An arginine on a strand of the target, with isoleucines and acidic side chains of the binder gathered around it, was the landmark of this site. The target was a FeoA domain protein from Clostridiaceae. Every structure and outcome here was a prediction, with no measured affinity behind it.

The target sequence was: MNNTVSLTFQNTCEVLQGSLKLSDVPLGKACKVRTINAQGLLRNRMLDIGIIPDTEIKAMRRNRTGDTTAFLIRGALMALRREESSLIDIELIQEN

The helical minibinder that served as the first working design was: SGEEMLLLILQAIRYIIGHPRFFFEYYGNAEDAIRFFGDVLEIFEDILEEVDKEDPAFVEYFRRNRSRYLREYEEAIEEAEEEEAQ

Backbone model:
């Protein structure tokens, strides 16, 4: 049984909310990379620009259609399409 | 600062213009690769406007040069397209 107790505990939802996609990160918010699901050329580009596990990324601005976002990644500005950023699992940065 | 942000933007533009084979191959055609860059330039201009509203010198510099960035990219993509056709 994957637990009714676990689901009830997870109604506070803080731990499971951390499995969002980079495409879901609100503008102005920062996140930490968990998993890169991209393959081939896209994976190579992501690695080249510094997207690896534990990398901190901040969503800066979207275009008018919302399909392209500029991200701040390891001190560099990079633009990704939604279809690209949806291949990256992230955890939102918790605040103390 | 607007200056620091412009420098980051110019570095990003140089990266994209410098990798036309990747973008042409990834998008599969010149039209889509060029459309992507147009969307990027729109975003970068918007960021410059927001970062330093009191000093428009950096966003005005970007605006004056925006068509040149696009033209340089279009030429690079066309070159990559011609290479693939061989």
């Amino acid at each position: 049984m994957n637990n009714t107790v676990s689901l009830t505990f997870q109604n506070t939802c803080e731990v499971l909310q951390g499995s969002l996609k980079l495409s879901d990160v609100p503008l102005g918010k920062a996140c930490k990379v968990r998993t890169i699901n991209a393959q081939g050329l896209l994976r190579n580009r992501m690695l080249d620009i510094g997207i690896i596990p534990d990398t901190e990324i901040k969503a800066m601005r979207r275009n008018r259609t919302g399909d392209t976002t500029a991200f701040l990644i390891r001190g560099a500005l990079m633009a990704l399409r939604r279809e690209e950023s949806s291949l990256i699992d992230i955890e939102l940065i918790q605040e103390n | 600062s607007g200056e620091e942000m412009l420098l980051l933007i110019l570095q990003a533009i140089r990266y994209i213009i410098g990798h036309p084979r990747f973008f042409f191959e990834y998008y599969g055609n010149a039209e889509d690769a060029i459309r992507f860059f147009g969307d990027v330039l729109e975003i970068f201009e918007d960021i410059l406007e927001e970062v330093d509203k009191e000093d428009p010198a950096f966003v005005e510099y970007f605006r004056r040069n925006r068509s040149r960035y696009l033209r340089e990219y279009e030429e690079a993509i066309e070159e990559a397209e011609e290479e693939e056709a061989q």

That arginine was R61. The binder's third helix ran past it and along the target's strands, while its second helix set aromatic rings against target L41, L42, R45 and E84.

Trial 1 made the mutations V40L and F44W in the binder's third helix, where valine had rested on target A79 and phenylalanine on target L77. The pair was predicted to weaken binding greatly. No reliable pose emerged, perhaps because this hydrophobic patch had no room for larger side chains.

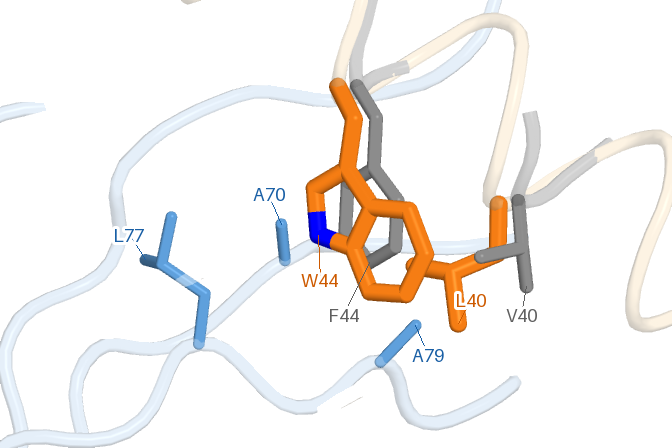
V40L and F44W beside target A70, L77 and A79, with old side chains gray, new ones orange and target residues blue. The close-ups each come from a single predicted structure, whose polar contacts are dashed; the text goes by what most predictions agree on, which may be fewer bonds.

Trial 2 brought D46Q and E50Y to the same helix, replacing an aspartate that lay against target R61 and a glutamate salt-bridged to it. The variant ranked far lower and could not be placed with confidence. The arginine probably needed negative charge nearby.

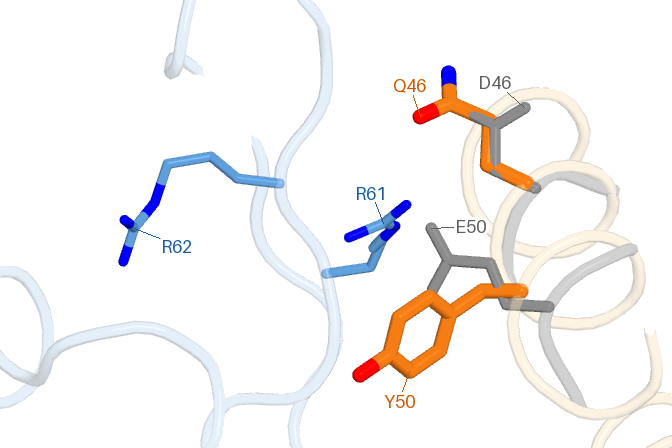
D46Q and E50Y near target R61 and R62.

In trial 3, E42A replaced a salt-bridge partner of target R64, and I43T an isoleucine nestled among target R61, R62, N63, T68 and T69. Predicted binding diminished sharply, leaving the pose uncertain. The smaller, polar threonine may have filled that niche poorly, though neither mutation was tested alone.

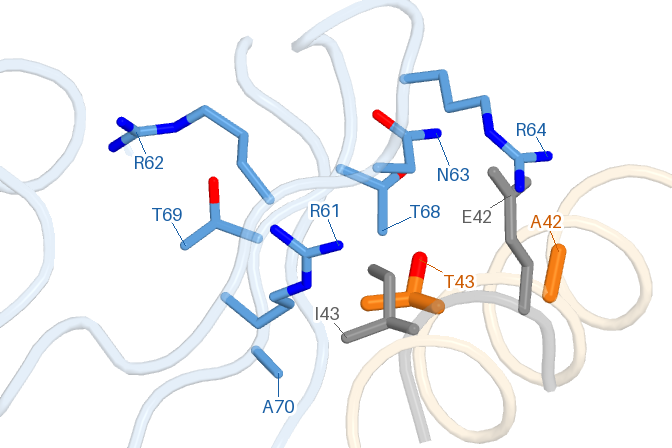
E42A and I43T with target R61, N63, R64 and T68.

Trial 4 combined F23Q, E25K, D39E and I47V, whose original residues had, respectively, leaned on target R45, grazed L41, paired with R81 and met R61. This was a far poorer predicted binder. V47 kept its contact, but Q23 and K25 had no stable partner and E39 lost the salt bridge, so several losses may have added up.

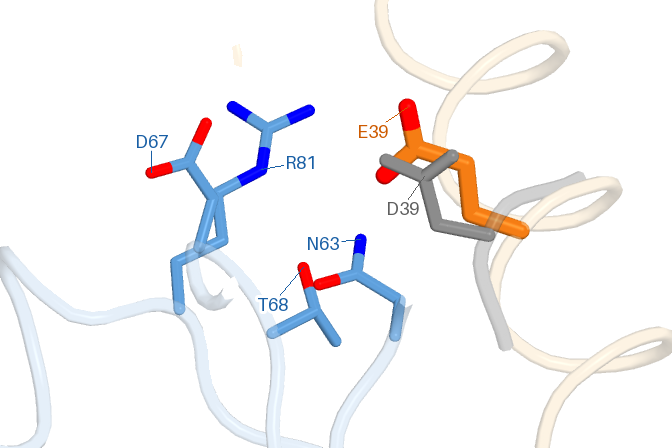
D39E among target N63, D67, T68 and R81.

Trial 5 tried E25Q, at the fringe of target L41, with E42D, which shortened the acid paired with target R64. It ranked higher and became the working design. Q25 still only brushed L41, D42 let go of R64, and binder Y15 lost a hydrogen bond to target D48, so the contacts did not explain the gain.

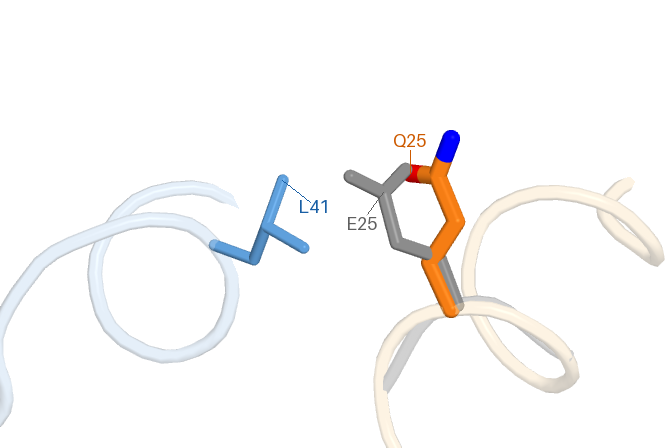
E25Q beside target L41.

In trial 6, Q25M changed that neighbor of target L41 again, and D39N neutralized the aspartate that paired with target R81 close to target D67. Together they were predicted to be very harmful. M25 still grazed L41, but N39 held no lasting contact, suggesting that the salt bridge had outweighed any repulsion from D67.

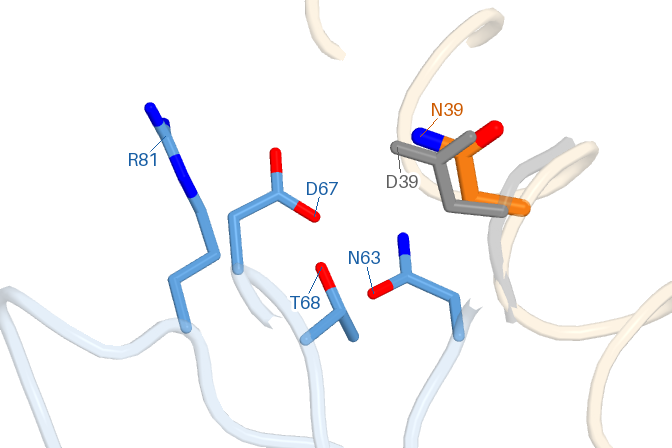
D39N with target D67 and R81.

Trial 7 made F23Y, on the ring lying against target R45, plus P56G, E60R and E84A in the binder's fourth helix, outside the interface. The set was predicted to be harmless but no improvement, and was not kept. Y23 stayed against R45 and hydrogen-bonded to it, and binder Y15 regained its bond to target D48. Such bonds may only repay the cost of displacing water.

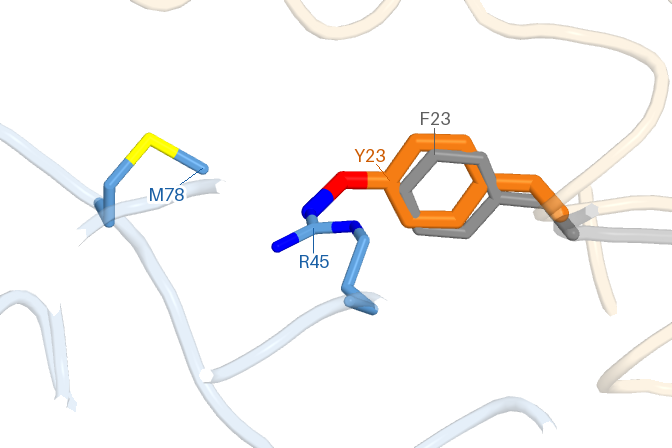
F23Y beside target R45 and M78.

Trial 8 paired Y26L with R35S. The tyrosine had touched target L42 and hydrogen-bonded to target E84, while the arginine had skimmed target R81. The variant ranked lower. L26 kept only L42, S35 still skimmed R81, and binder D39 lost its salt bridge, so missing polar contacts were a plausible cause.

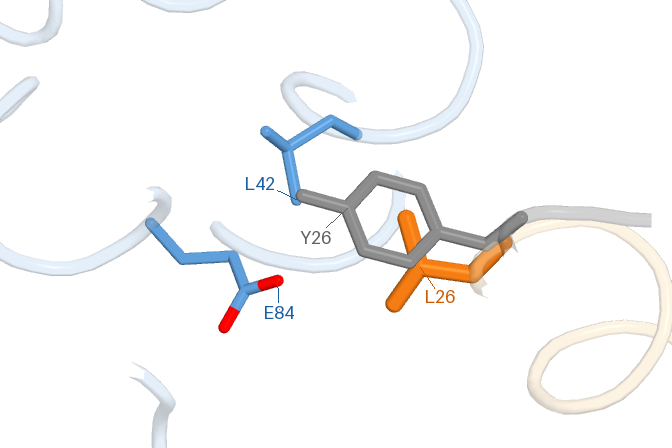
Y26L with target L42 and E84.

Trial 9 introduced L6F in the first helix and G38E in the third, neither position in regular contact with the target. They were predicted to strengthen binding and joined the working design. The new residues made no steady contact either. Replacing a flexible glycine might have stabilized the binding helix.

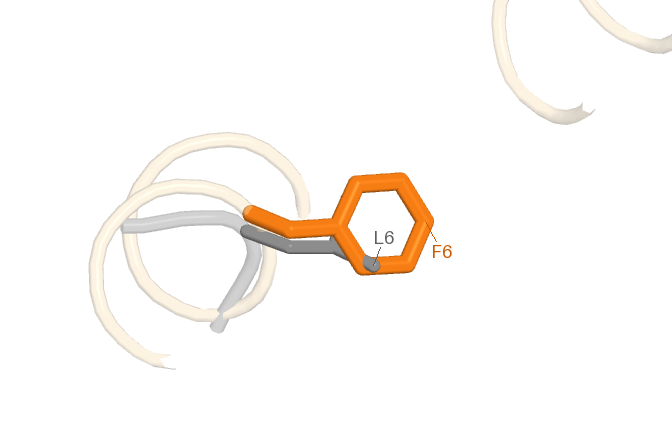
L6F, with no target residue close enough to draw.

Trial 10 applied F22Y and F23M to the rings on target R45, with D39L and E50Q at the acids paired with target R81 and R61. Predicted binding weakened severely, and no dependable pose was found. Removing both charges from an arginine-rich site was one likely contributor.

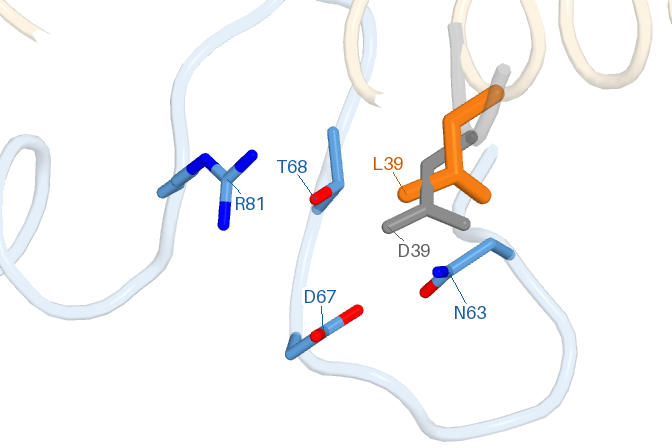
D39L near target N63, D67, T68 and R81.

Trial 11 combined L8I, at the edge of target L77, F36A, on target A79 and R81, and I43T and I47F, both against target R61. It ranked far lower, with no trustworthy pose. Shrinking some side chains while enlarging another may have spoiled the third helix's fit.

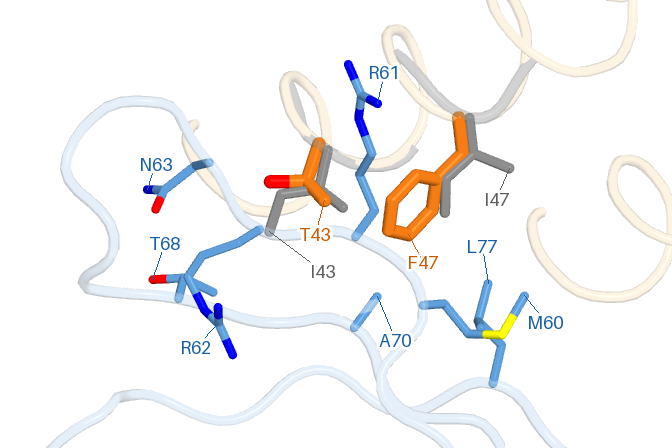
I43T and I47F laid onto the earlier design's pose, near target R61, N63 and T68.

In trial 12, D32R and E82A replaced binder acids that had no settled target partner. The ranking hardly moved, and the working design stayed. R32 merely brushed target R81 and A82 remained out of contact, consistent with so little change.

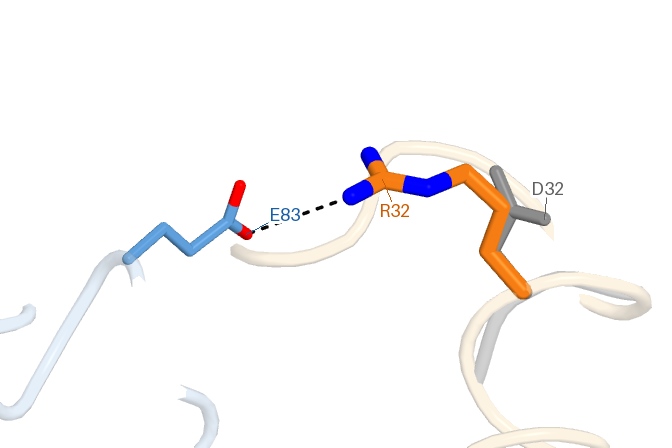
D32R near target E83.

Trial 13 made Y15F, against target I49, and Y26R, against target L42 and E84. The result was a poorer predicted binder. F15 shifted to target M78, R26 kept its neighbors and salt-bridged to E84, and binder F22 left target L41. The new charge pair apparently could not make up for the altered packing.

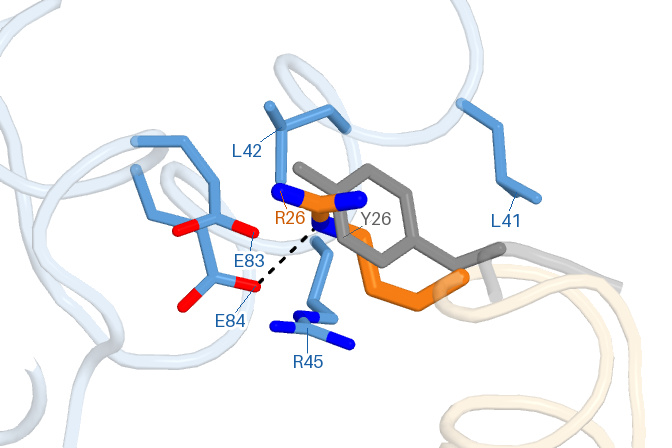
Y26R among target L42, R45, E83 and E84.

Trial 14 joined Y27F, at a hydroxyl bonded to target E84, with D39S, I43M and E50R, at residues engaging target R81, the niche by T68, and R61, respectively. These were predicted to diminish binding drastically, and the pose was unresolved. Lost polar contacts and an arginine facing R61 could both have contributed.

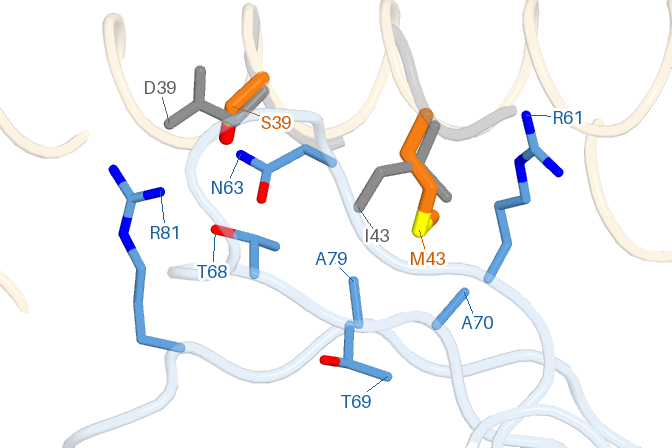
I43M and D39S laid onto the earlier design's pose, near target R61, T68 and R81.

Trial 15 made F22W, F23W and Y26S in the aromatic cluster covering target L41, L42, R45 and E84, plus D39Y opposite target R81. It ranked much lower. W22 preserved its contacts, but W23 left R45, S26 scarcely reached E84 and Y39 had no salt bridge. Every variant replacing D39 had fared badly, which implicated that aspartate, although it never changed alone.

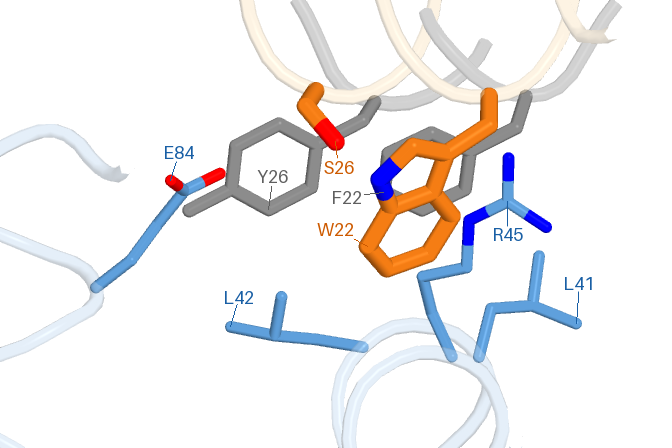
F22W and Y26S with target L41, L42, R45 and E84.

In trial 16, L8H changed a leucine lightly touching target L72, G75 and L77, and Q25L a glutamine by then resting on target L41. The pair was predicted to be strongly harmful. H8 hydrogen-bonded to the G75 backbone and L25 stayed on L41, leaving no clear explanation in the contacts.

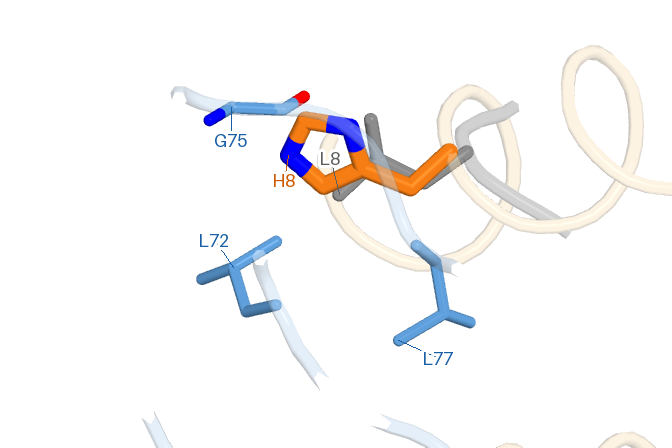
L8H beside target L72, G75 and L77.

Trial 17 tested F22M, on the ring spanning target L41, L42 and R45, with E50W, at the salt bridge to target R61. Predicted binding weakened. M22 retained only R45, W50 barely met R61, and binder D46 slipped off that arginine, so both patches probably loosened.

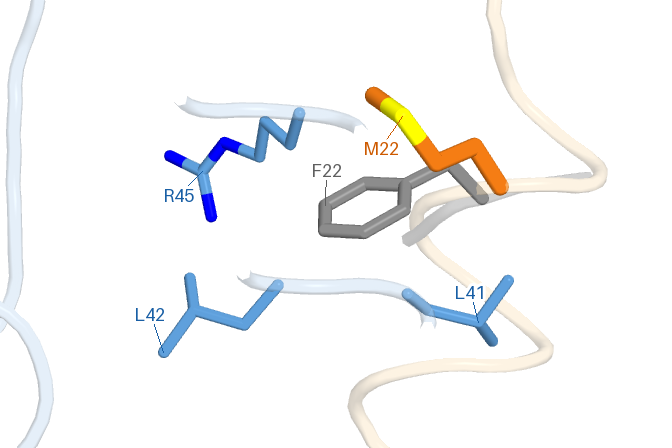
F22M with target L41, L42 and R45.

Trial 18 made Y27K, where tyrosine had lain on target R81 and bonded to target E84, and I47V, against target R61. This was a much poorer predicted binder. V47 held its contact, while K27 paired with target E83 but sat near R81, which lost its bridge to binder D39. Positive charge there may have disturbed the network around R81.

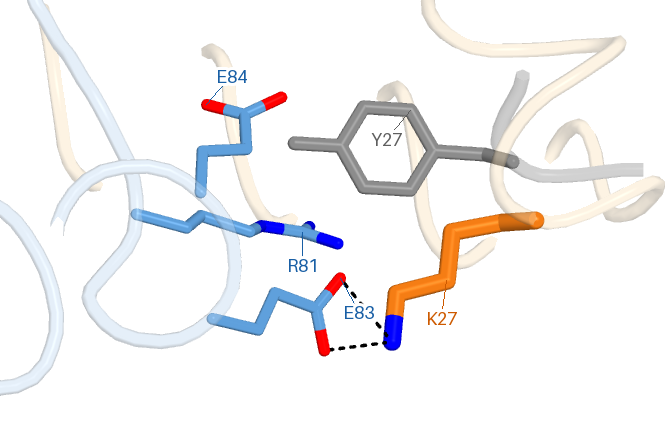
Y27K among target R81, E83 and E84.

Trial 19 combined Y15E, at the tyrosine on target I49, with D32R, D42E and V51I, at positions lacking stable target contacts. The set was predicted to boost binding and was carried forward. E15 formed a salt bridge with target R45, R32 with target E83, and E42 with target R64, whose backbone it also hydrogen-bonded. I51 stayed out of contact, and binder Y26 regained its hydrogen bond to target E84. Better charge matching was the likely reason, though no single mutation could claim it, and D32R had brought no gain alongside E82A.

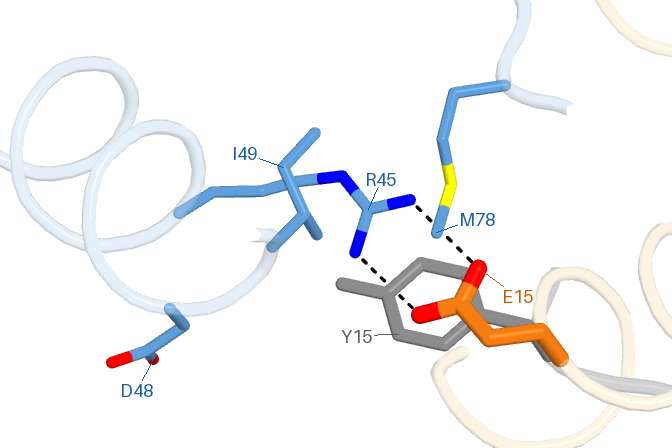
Y15E near target R45, D48, I49 and M78.

That design was the best overall and ranked far higher than the start, with a confidently predicted interface. It carried L6F, Y15E, E25Q, D32R, G38E and V51I, with position 42 back at glutamate.

Its sequence was: SGEEMFLLILQAIREIIGHPRFFFQYYGNAERAIRFFEDVLEIFEDILEEIDKEDPAFVEYFRRNRSRYLREYEEAIEEAEEEEAQ

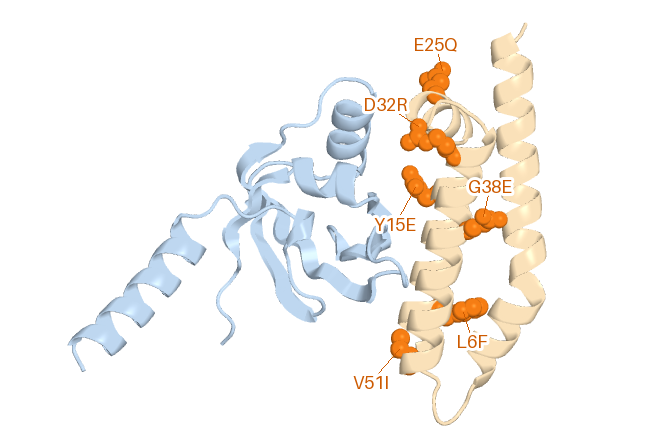
The final complex, with the target pale blue, the binder pale orange and side chains that differ from the start as orange spheres.

The predictions favored a snug hydrophobic center bordered by matching charges, though mutations always came in groups and each position's role remained an inference. In the center, binder A12 and F44 met target L77, F36 and V40 covered target A79, and isoleucines at 43 and 47 lay against target R61. Aromatic rings at binder 22 and 23 suited target R45, and tyrosines at 26 and 27 offered hydroxyls to target E84.

Around that center, the predictions favored aspartate at binder 39 for target R81 and glutamate at 50 for target R61, joined by glutamates at 15 and 42 for target R45 and R64, and arginine at 32 for target E83. They argued against resizing the central side chains, giving up the aromatic rings, removing the acids at 39 and 50, or placing lysine at 27 beside target R81.